Target, a DUF2087 domain-containing protein from Microbacteriaceae: MENTHDTGDWRPLLAALANDDARSIYAQIVLGASPSLEPSKQATKRTGKALRLLLRAKLVVEEDGVFEAPADALLRALEAGAPARKTGVDRFLNDGRIVQYPAQPAEREELLRWVAGQTLADGETLDERDMTERLRRFHEDPAGLRRYLVDFALIERTRSGSEYRRATDARRSSPEDDSAI

Starting design, a 73-residue minibinder: SELEDLFYRRSSEILQKSKNPRVKSLVNLMEAGPDRALELVREKGAAEVMEGFSEEDRRAVEEILRIYRRIRQ

Folding the sequences together gives this model.
Amino acid sequence: MENTHDTGDWRPLLAALANDDARSIYAQIVLGASPSLEPSKQATKRTGKALRLLLRAKLVVEEDGVFEAPADALLRALEAGAPARKTGVDRFLNDGRIVQYPAQPAEREELLRWVAGQTLADGETLDERDMTERLRRFHEDPAGLRRYLVDFALIERTRSGSEYRRATDARRSSPEDDSAI
Amino acid sequence: SELEDLFYRRSSEILQKSKNPRVKSLVNLMEAGPDRALELVREKGAAEVMEGFSEEDRRAVEEILRIYRRIRQ
Repeated sequence: MENTHDTGDWRPLLAALANDDARSIYAQIVLGASPSLEPSKQATKRTGKALRLLLRAKLVVEEDGVFEAPADALLRALEAGAPARKTGVDRFLNDGRIVQYPAQPAEREELLRWVAGQTLADGETLDERDMTERLRRFHEDPAGLRRYLVDFALIERTRSGSEYRRATDARRSSPEDDSAI
Repeated sequence: SELEDLFYRRSSEILQKSKNPRVKSLVNLMEAGPDRALELVREKGAAEVMEGFSEEDRRAVEEILRIYRRIRQ
């Protein structure tokens, strides 16, 4: 069985649960109840619509006319969106934050190069405040991290002296984001 | 349309009256999937799909299946 096609975006799941009817119906299915809404002229139409939303989002499955909420549907969506494994720089991170700078210079440069790429797009410039705010995601001392990035020549001050950019020219010769939607 | 309104009225009546969860699930399937209920009946046969239905429930479900087929045309 091939699972790679089923790596879905979690956004459709949240979109479905944002619908009040779908959320109510989902809860009933989770509890093992027959799905229904408050009696009204439109209740059966709304129930059908809610079920279609839940089926399309894969929060609910239908087998032989029986609706079930797979216990791990949300967990699978979370896992599909997570970093797959601790390779490359991921081995130096815990929950996306630097645990400890690597002692070996080559490993440290590898980590810092990745940080620069995550923090500044090609051709982008940031003032110090915005740069510091972005770096805070990676370390509790973002000023120290910024100094490391400058020291390794991965970012540089612009000619104005007030902003930062990638040290490498961010023109079309730089790696392009492959822009998967 | 009048056929769609009739379908939903009859479906609502079944859901309110029946105590059989398999009856309710089949009606919900018709509400949710345009052709899935008809496919299930075709694949397994009406007798198997409606096994254990009361006479009242069977007649009611058969009626809404007929209405649903008309809606599809």

The site on the target spans a helical face from Lys41 to Leu55, a loop from Ser34 to Ser40, and a stretch of strand and loop from Glu62 to Phe67. The binder meets it with three helices. The binding outcomes here, like the structures, come from a model and have not been measured. Each design is compared with the reference, the best design so far, which is initially the starting sequence.

## Design 1: p.Arg9Glu

What does reversing a charge in the binder's first helix with p.Arg9Glu do?

Computed binding goes up. Arg9 has no steady contact with the target, and Glu9 only grazes target Lys41. Removing a positive charge near that lysine may ease repulsion, though so faint a contact is thin evidence. This design becomes the reference.

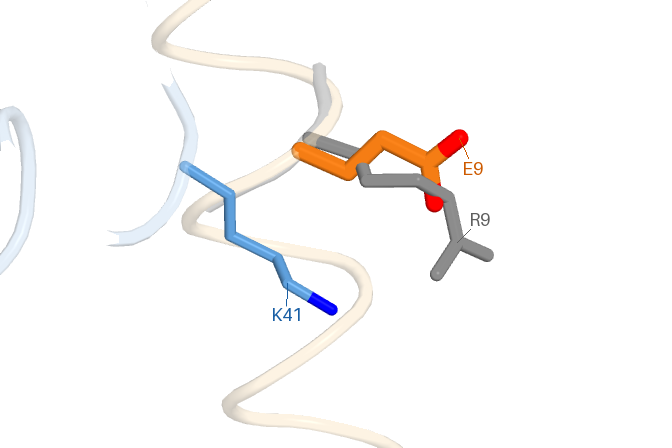
The p.Arg9Glu change, with the old side chain in gray, the new one in orange and target Lys41 in blue. These views use one predicted model apiece and draw its polar contacts as dashes; the text goes by what most predictions agree on, which may be fewer bonds.

## Design 2: p.Leu29Tyr

How does an aromatic ring fare in the binder's second helix, with p.Leu29Tyr?

Predicted binding is sharply reduced. Leu29 rests against target Glu62 and Phe67, whereas the tyrosine variant cannot be placed on the target with confidence. The ring may be too large for the space. The reference keeps leucine.

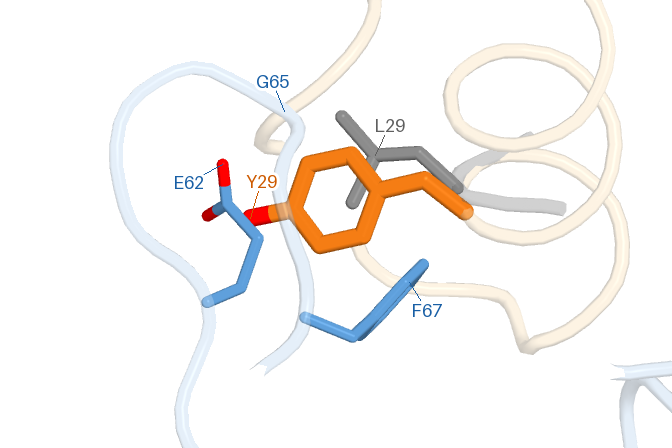
The p.Leu29Tyr variant laid onto the earlier pose, with target Glu62, Gly65 and Phe67.

## Design 3: p.Leu29Arg

What if p.Leu29Arg puts a positive charge at the same position?

This change is predicted to be strongly deleterious, and Leu29 stays. Arginine could in principle pair with target Glu62, but no reliable bound arrangement emerges. Together with the tyrosine result, this suggests that the spot beside target Phe67 suits a compact, nonpolar side chain.

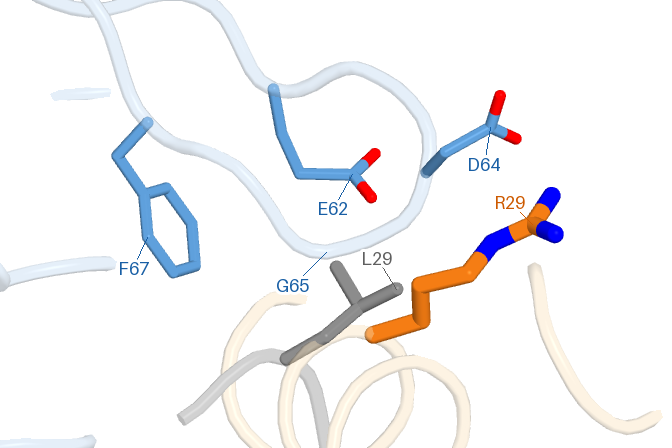
The p.Leu29Arg change with target Glu62, Asp64, Gly65 and Phe67.

## Design 4: p.Glu31Tyr

What follows when p.Glu31Tyr trades an acid for a ring in the binder's second helix?

Predicted binding is essentially unchanged, so the reference stands. Tyr31 retains the glutamate's packing against target Thr44 and its backbone hydrogen bond to target Arg52, and also reaches target Thr47. Binder Asp5 gains a salt bridge to target Lys41, but binder Ser12 loses its hydrogen bond to the target's Ser40 backbone, and binder Asn28 leaves target Phe67. The gains and losses may cancel.

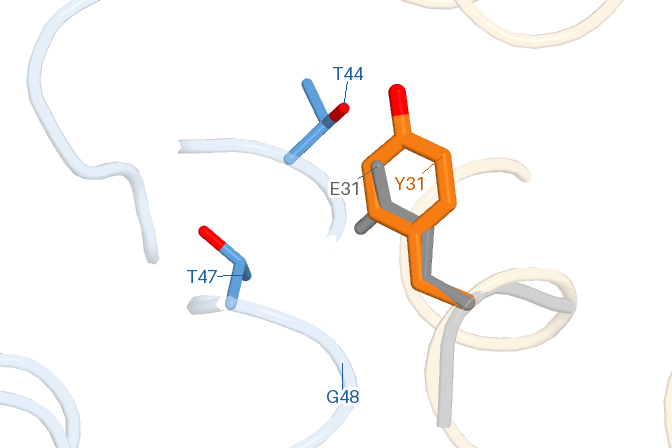
The p.Glu31Tyr change with target Thr44, Thr47 and Gly48.

## Design 5: p.Arg36Lys

How do two basic residues compare in the binder's third helix, under p.Arg36Lys?

Lysine comes out behind in the prediction. It preserves the salt bridge to target Glu62 but lacks arginine's packing against that residue, and binder Lys44 stops packing against target Asp64. Arginine's broad, flat end probably contributes shape as well as charge, and Arg36 is retained.

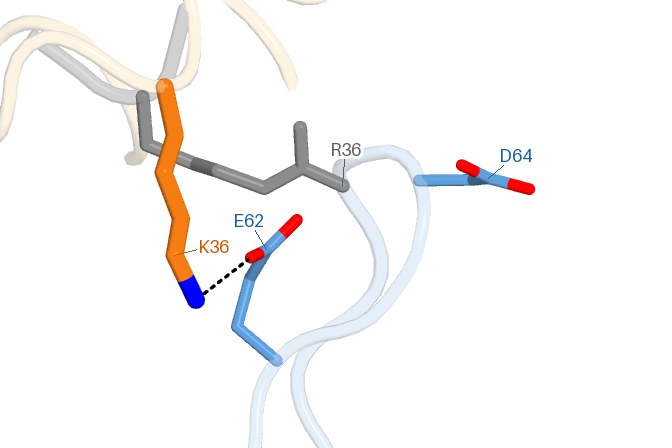
The p.Arg36Lys change with target Glu62 and Asp64.

## Design 6: p.Glu31Ala

What happens when p.Glu31Ala trims the binder's glutamate to a methyl group?

Predicted binding is improved, and Ala31 joins Glu9 in the reference. The hydrogen bond to target Arg52 survives, since it uses the binder's backbone. Residue 31 gives up target Thr44, which binder Leu15 now meets. The Ser12 and Asn28 contacts that the binder loses with Tyr31 disappear here too. Because tyrosine also removes the charge without a gain, alanine's small size or its preference for helices is the likelier explanation.

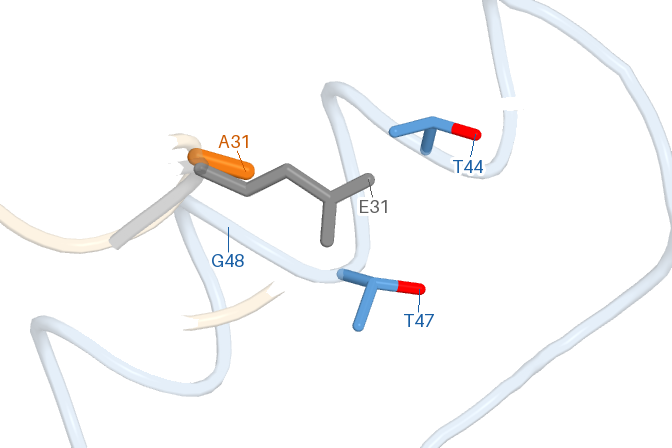
The p.Glu31Ala change with target Thr44, Thr47 and Gly48.

## Design 7: p.Gly33Gln + p.Leu40Tyr

What is the joint effect of p.Gly33Gln + p.Leu40Tyr, in a binder loop and the helix after it?

The pair is predicted to stabilize the complex, and both changes enter the reference. Gly33 has no lasting partner, while Gln33 lies against target Leu55. Tyr40 keeps leucine's packing against target Asp64, hydrogen-bonds to that residue's backbone and extends to target Gly65.

Elsewhere, binder Ser12 regains its bond to target Ser40, while packing is lost between binder Leu15 and target Thr44 and between binder Arg36 and target Glu62. Both longer side chains plausibly help by covering more surface, but their contributions cannot be separated.

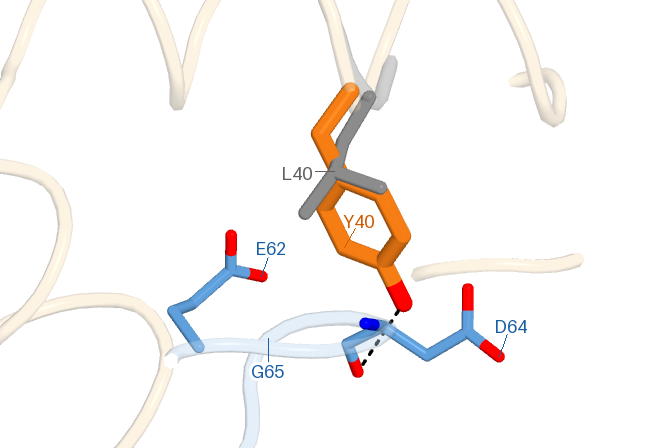
The p.Leu40Tyr change with target Glu62, Asp64 and Gly65.

## Design 8: p.Ser25Arg + p.Tyr40Leu

Where does p.Ser25Arg + p.Tyr40Leu leave the binder, with a long side chain in its second helix and leucine back in its third?

Computed binding goes down, and neither change is kept. Ser25 hydrogen-bonds to the backbone of target Gly65, whereas Arg25 merely brushes target Gly65 and Val66. Leu40 still touches target Asp64 but loses the backbone bond and the Gly65 contact. Binder Arg36 recovers its packing against target Glu62, and binder Asn28 parts from target Leu51. The missing hydrogen bonds are a plausible cause, though either change could be responsible.

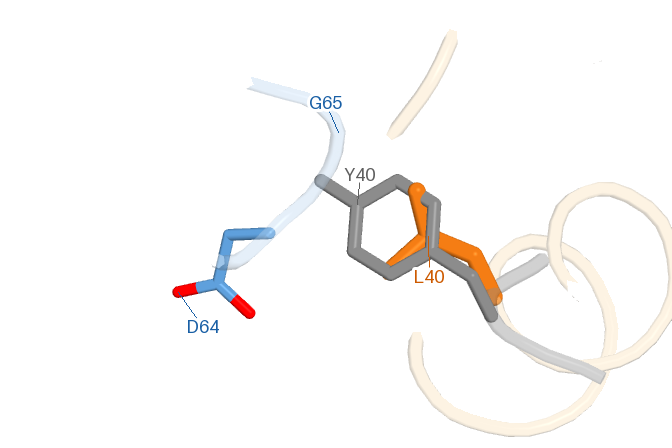
The p.Tyr40Leu change with target Asp64 and Gly65.

## Design 9: p.Asn28Val

How does the binder's second helix take a branched, nonpolar residue through p.Asn28Val?

The design comes out far behind in the prediction and is set aside. In the reference, Asn28 hydrogen-bonds to the backbone of target Pro35 and sits against target Leu51. Valine's side chain cannot make that bond, which may be why the variant has no dependable placement.

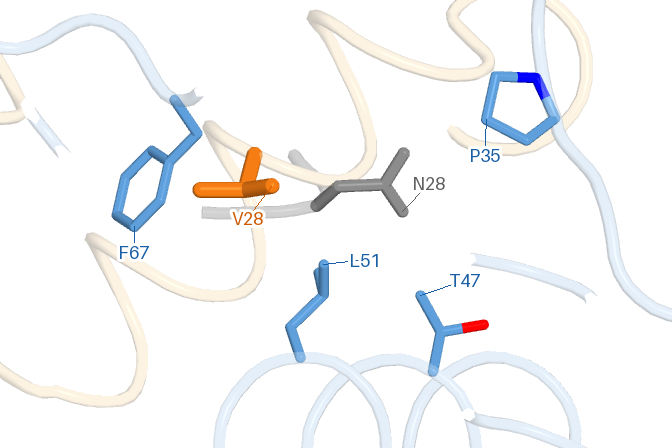
The p.Asn28Val change with target Pro35, Thr47, Leu51 and Phe67.

## Design 10: p.Asn28Leu

What about p.Asn28Leu, which stays closer to asparagine's shape?

Computed binding again drops steeply, and Asn28 remains. How this variant would sit on the target is uncertain, so its contacts cannot be read. The result suggests that a similar outline does not replace the amide that bonds to target Pro35, even with nonpolar neighbors nearby.

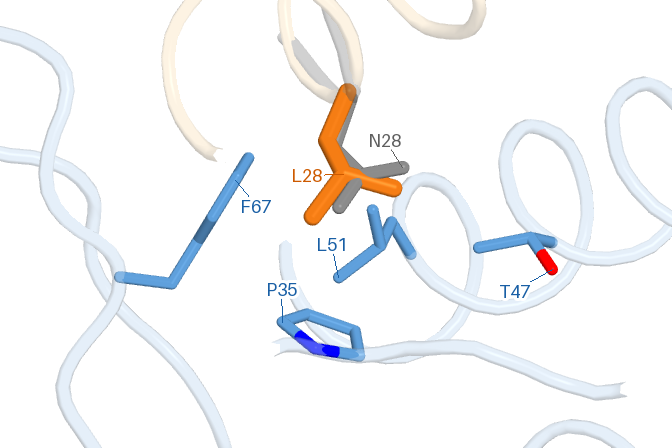
The p.Asn28Leu variant laid onto the earlier pose, with target Pro35, Thr47, Leu51 and Phe67.

## Design 11: p.Ser25Tyr + p.Asn28Tyr

What comes of placing rings on neighboring turns of the binder with p.Ser25Tyr + p.Asn28Tyr?

Together they are predicted to destabilize the complex greatly, and both are dropped. Tyr28 keeps a hydrogen bond to the target's Pro35 backbone and nestles against target Pro35, Leu51 and Phe67. Tyr25 meets target Val66 but forfeits serine's bond to target Gly65. That loss or crowding may outweigh the extra packing, although the contacts do not fully explain so large a fall.

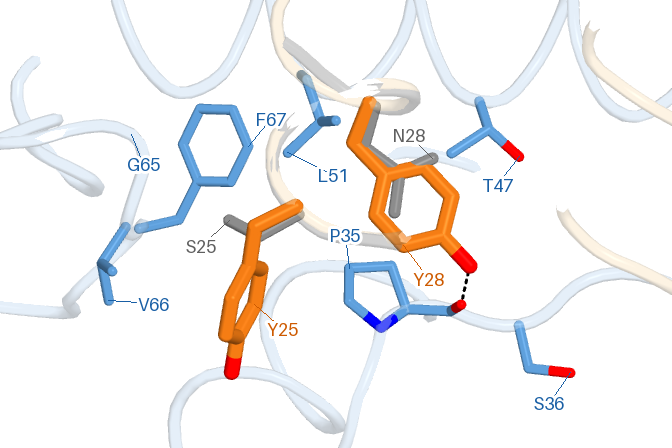
The p.Ser25Tyr + p.Asn28Tyr changes with target Pro35, Leu51, Gly65, Val66 and Phe67 among the residues drawn.

## Design 12: p.Glu9Leu

What is the effect of removing a negative charge from the binder's first helix with p.Glu9Leu?

The change is predicted to be neutral, so Glu9 stays. Leucine, like glutamate, only skims target Lys41, and binder Ser12 loses its bond to target Ser40 at no evident cost. The earlier gain at position 9 therefore probably owes more to removing arginine than to adding an acid.

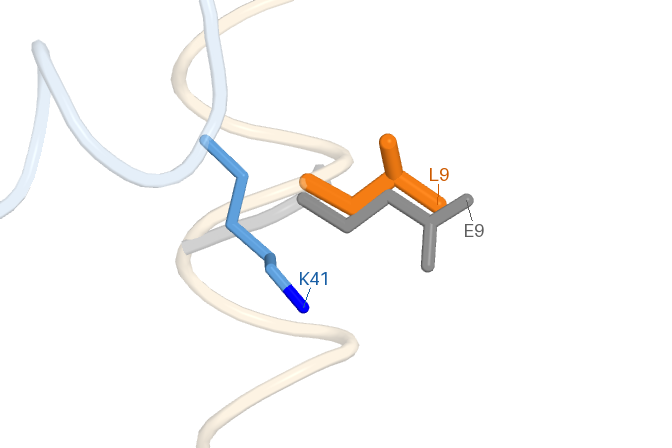
The p.Glu9Leu change with target Lys41.

## Design 13: p.Ser25Ile + p.Tyr40Val

How does the binder respond when p.Ser25Ile + p.Tyr40Val replaces hydroxyl-bearing side chains with branched hydrocarbons?

Predicted binding is greatly reduced, and the reference holds. Neither new side chain can reproduce the hydrogen bonds to the backbone of target Gly65 and Asp64, and the modelled complex is too uncertain to interpret. Losing those bonds is a reasonable explanation, without singling out either position.

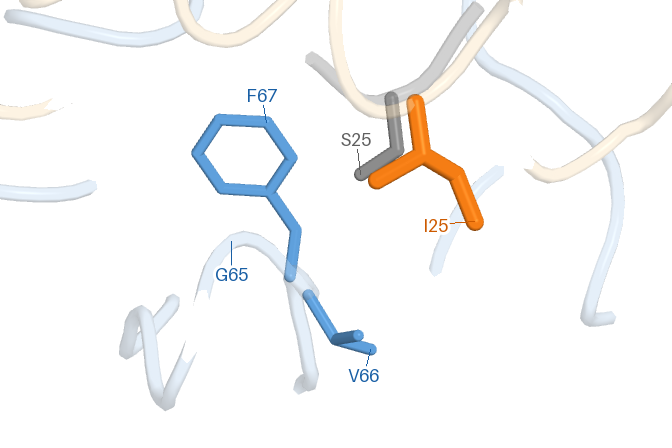
The p.Ser25Ile change with target Gly65, Val66 and Phe67.

## Design 14: p.Ser25Ile + p.Arg36Ala

What if the same isoleucine accompanies a shortened residue in the third helix, as p.Ser25Ile + p.Arg36Ala?

This pair falls far behind in the prediction and is not carried forward. The binder adopts a different pose, without its hydrogen bond to target Gly65 or its salt bridge to target Glu62. Ile25 lies among target Trp10, Leu14, Leu74, Ala77 and Leu78, while Ala36 scarcely reaches target Ala71 and Leu75. These contacts belong to another surface and offer no support for isoleucine at the original site.

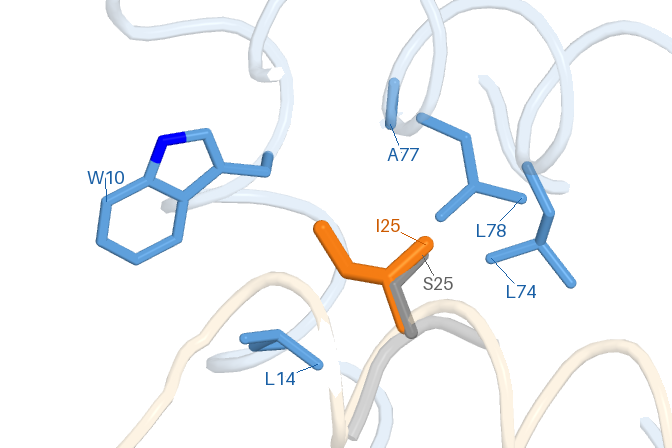
The p.Ser25Ile change, with the old binder laid onto the new pose beside target Trp10, Leu14, Leu74, Ala77 and Leu78.

## Design 15: p.Asn28Ala

How does a small side chain do at binder position 28, with p.Asn28Ala?

Computed binding goes down markedly, so asparagine is kept. Ala28 makes only glancing contact with target Pro35, Leu51 and Phe67, and the hydrogen bond is gone. Added packing between binder Lys24 and target Ser34 does not compensate. Since alanine is unlikely to crowd the site, the results at this position point to a need for asparagine's polar group and fit.

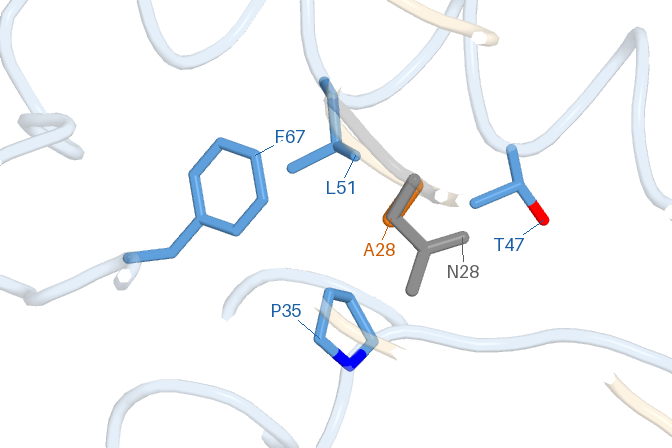
The p.Asn28Ala change with target Pro35, Thr47, Leu51 and Phe67.

## Design 16: p.Ala32Gly + p.Tyr40Trp

What results from shrinking one binder residue and enlarging another through p.Ala32Gly + p.Tyr40Trp?

The combination is predicted to be highly deleterious and is discarded. Gly32 retains the backbone hydrogen bond to target Arg52 but loses alanine's packing against target Gly48 and Leu51. Trp40 still covers target Asp64 and Gly65, with a hydrogen bond to Asp64 that is no longer to its backbone. Glycine may leave a gap or loosen the second helix, but tryptophan could share the responsibility.

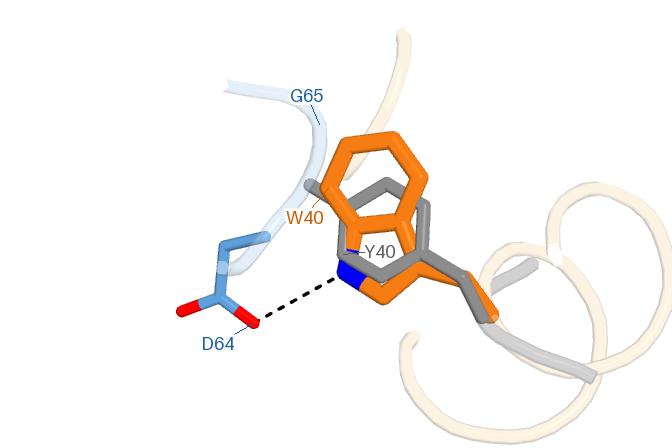
The p.Tyr40Trp change with target Asp64 and Gly65.

## Design 17: p.Arg36Glu

What does a charge reversal do in the binder's third helix, as in p.Arg36Glu?

It is predicted to destabilize the complex severely, and Arg36 stays. The salt bridge to target Glu62 vanishes, Glu36 finds no steady partner, and binder Tyr40 loses its packing against target Gly65. Repulsion from target Glu62 and Asp64 would explain why an acid costs more here than lysine does.

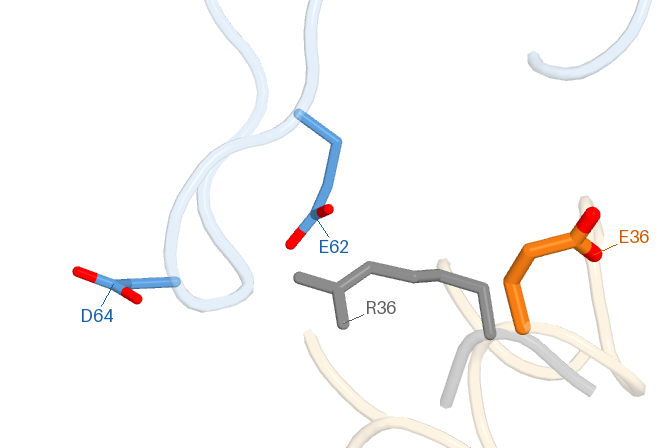
The p.Arg36Glu change with target Glu62 and Asp64.

## Design 18: p.Glu9Tyr

How does p.Glu9Tyr, an aromatic residue in the binder's first helix, compare with the reference?

Predicted binding is about the same, and Glu9 is retained. Tyr9 lacks even glutamate's light contact with target Lys41. Binder Ser12 leaves target Ser40 to hydrogen-bond with target Thr44, which binder Leu15 also meets, and binder Tyr8 loses touch with target Lys41. This region appears able to exchange contacts with little net effect.

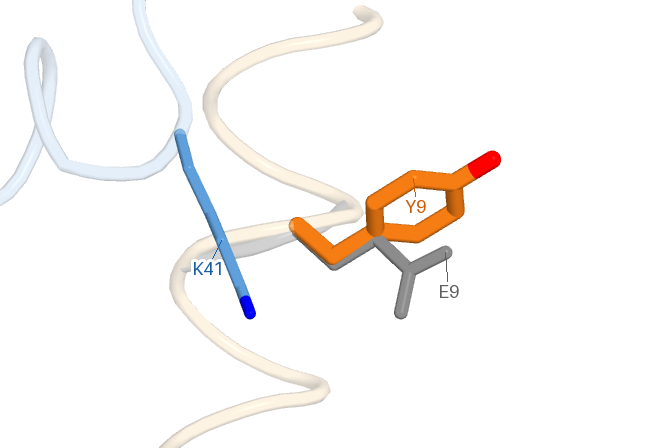
The p.Glu9Tyr change with target Lys41.

## The best design and what the target wants

The best design carries p.Arg9Glu + p.Glu31Ala + p.Gly33Gln + p.Leu40Tyr and comes out far ahead of the start in the prediction, with a confidently modelled interface.

Its sequence is: SELEDLFYERSSEILQKSKNPRVKSLVNLMAAQPDRALEYVREKGAAEVMEGFSEEDRRAVEEILRIYRRIRQ

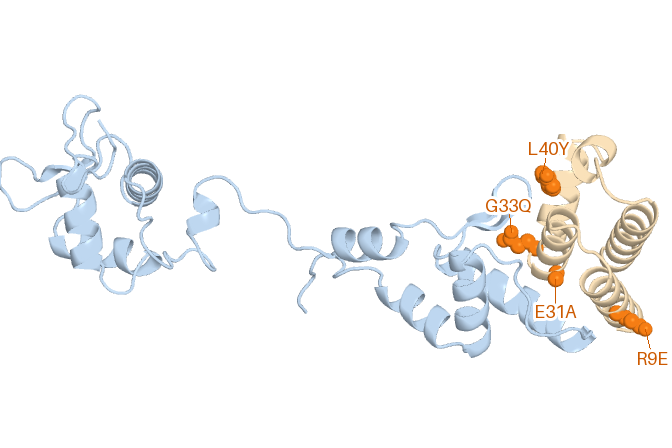
The whole final complex, with the target in pale blue, the binder in pale orange and the side chains that differ from the start as orange spheres.

The predictions favor a close-fitting second helix on the binder. Asn28 supplies an amide for the backbone of target Pro35, and Leu29 a compact nonpolar group for target Glu62 and Phe67. Small residues appear to complete the fit, with Ser25 bonding to target Gly65 and Ala32 resting against target Gly48 and Leu51, though these two are varied only in paired changes.

In the third helix, the predictions favor Arg36 opposite target Glu62, accompanied by a salt bridge from binder Lys44 to target Asp64. Tyr40 at target Asp64 and Gly65 and the loop residue Gln33 at target Leu55 are favored as a pair. Binder Tyr8, Ser12 and Gln16 cover the target from Pro39 to Lys45, but they, like binder Lys44, are never varied, so their importance is untested.

At the margins, computed binding prefers alanine at binder position 31 and accepts glutamate, leucine or tyrosine at position 9. The predictions argue against arginine at 9, nonpolar replacements at 28, bulky or charged residues at 29 and an acid at 36, and, less directly, against large side chains at 25 or glycine at 32.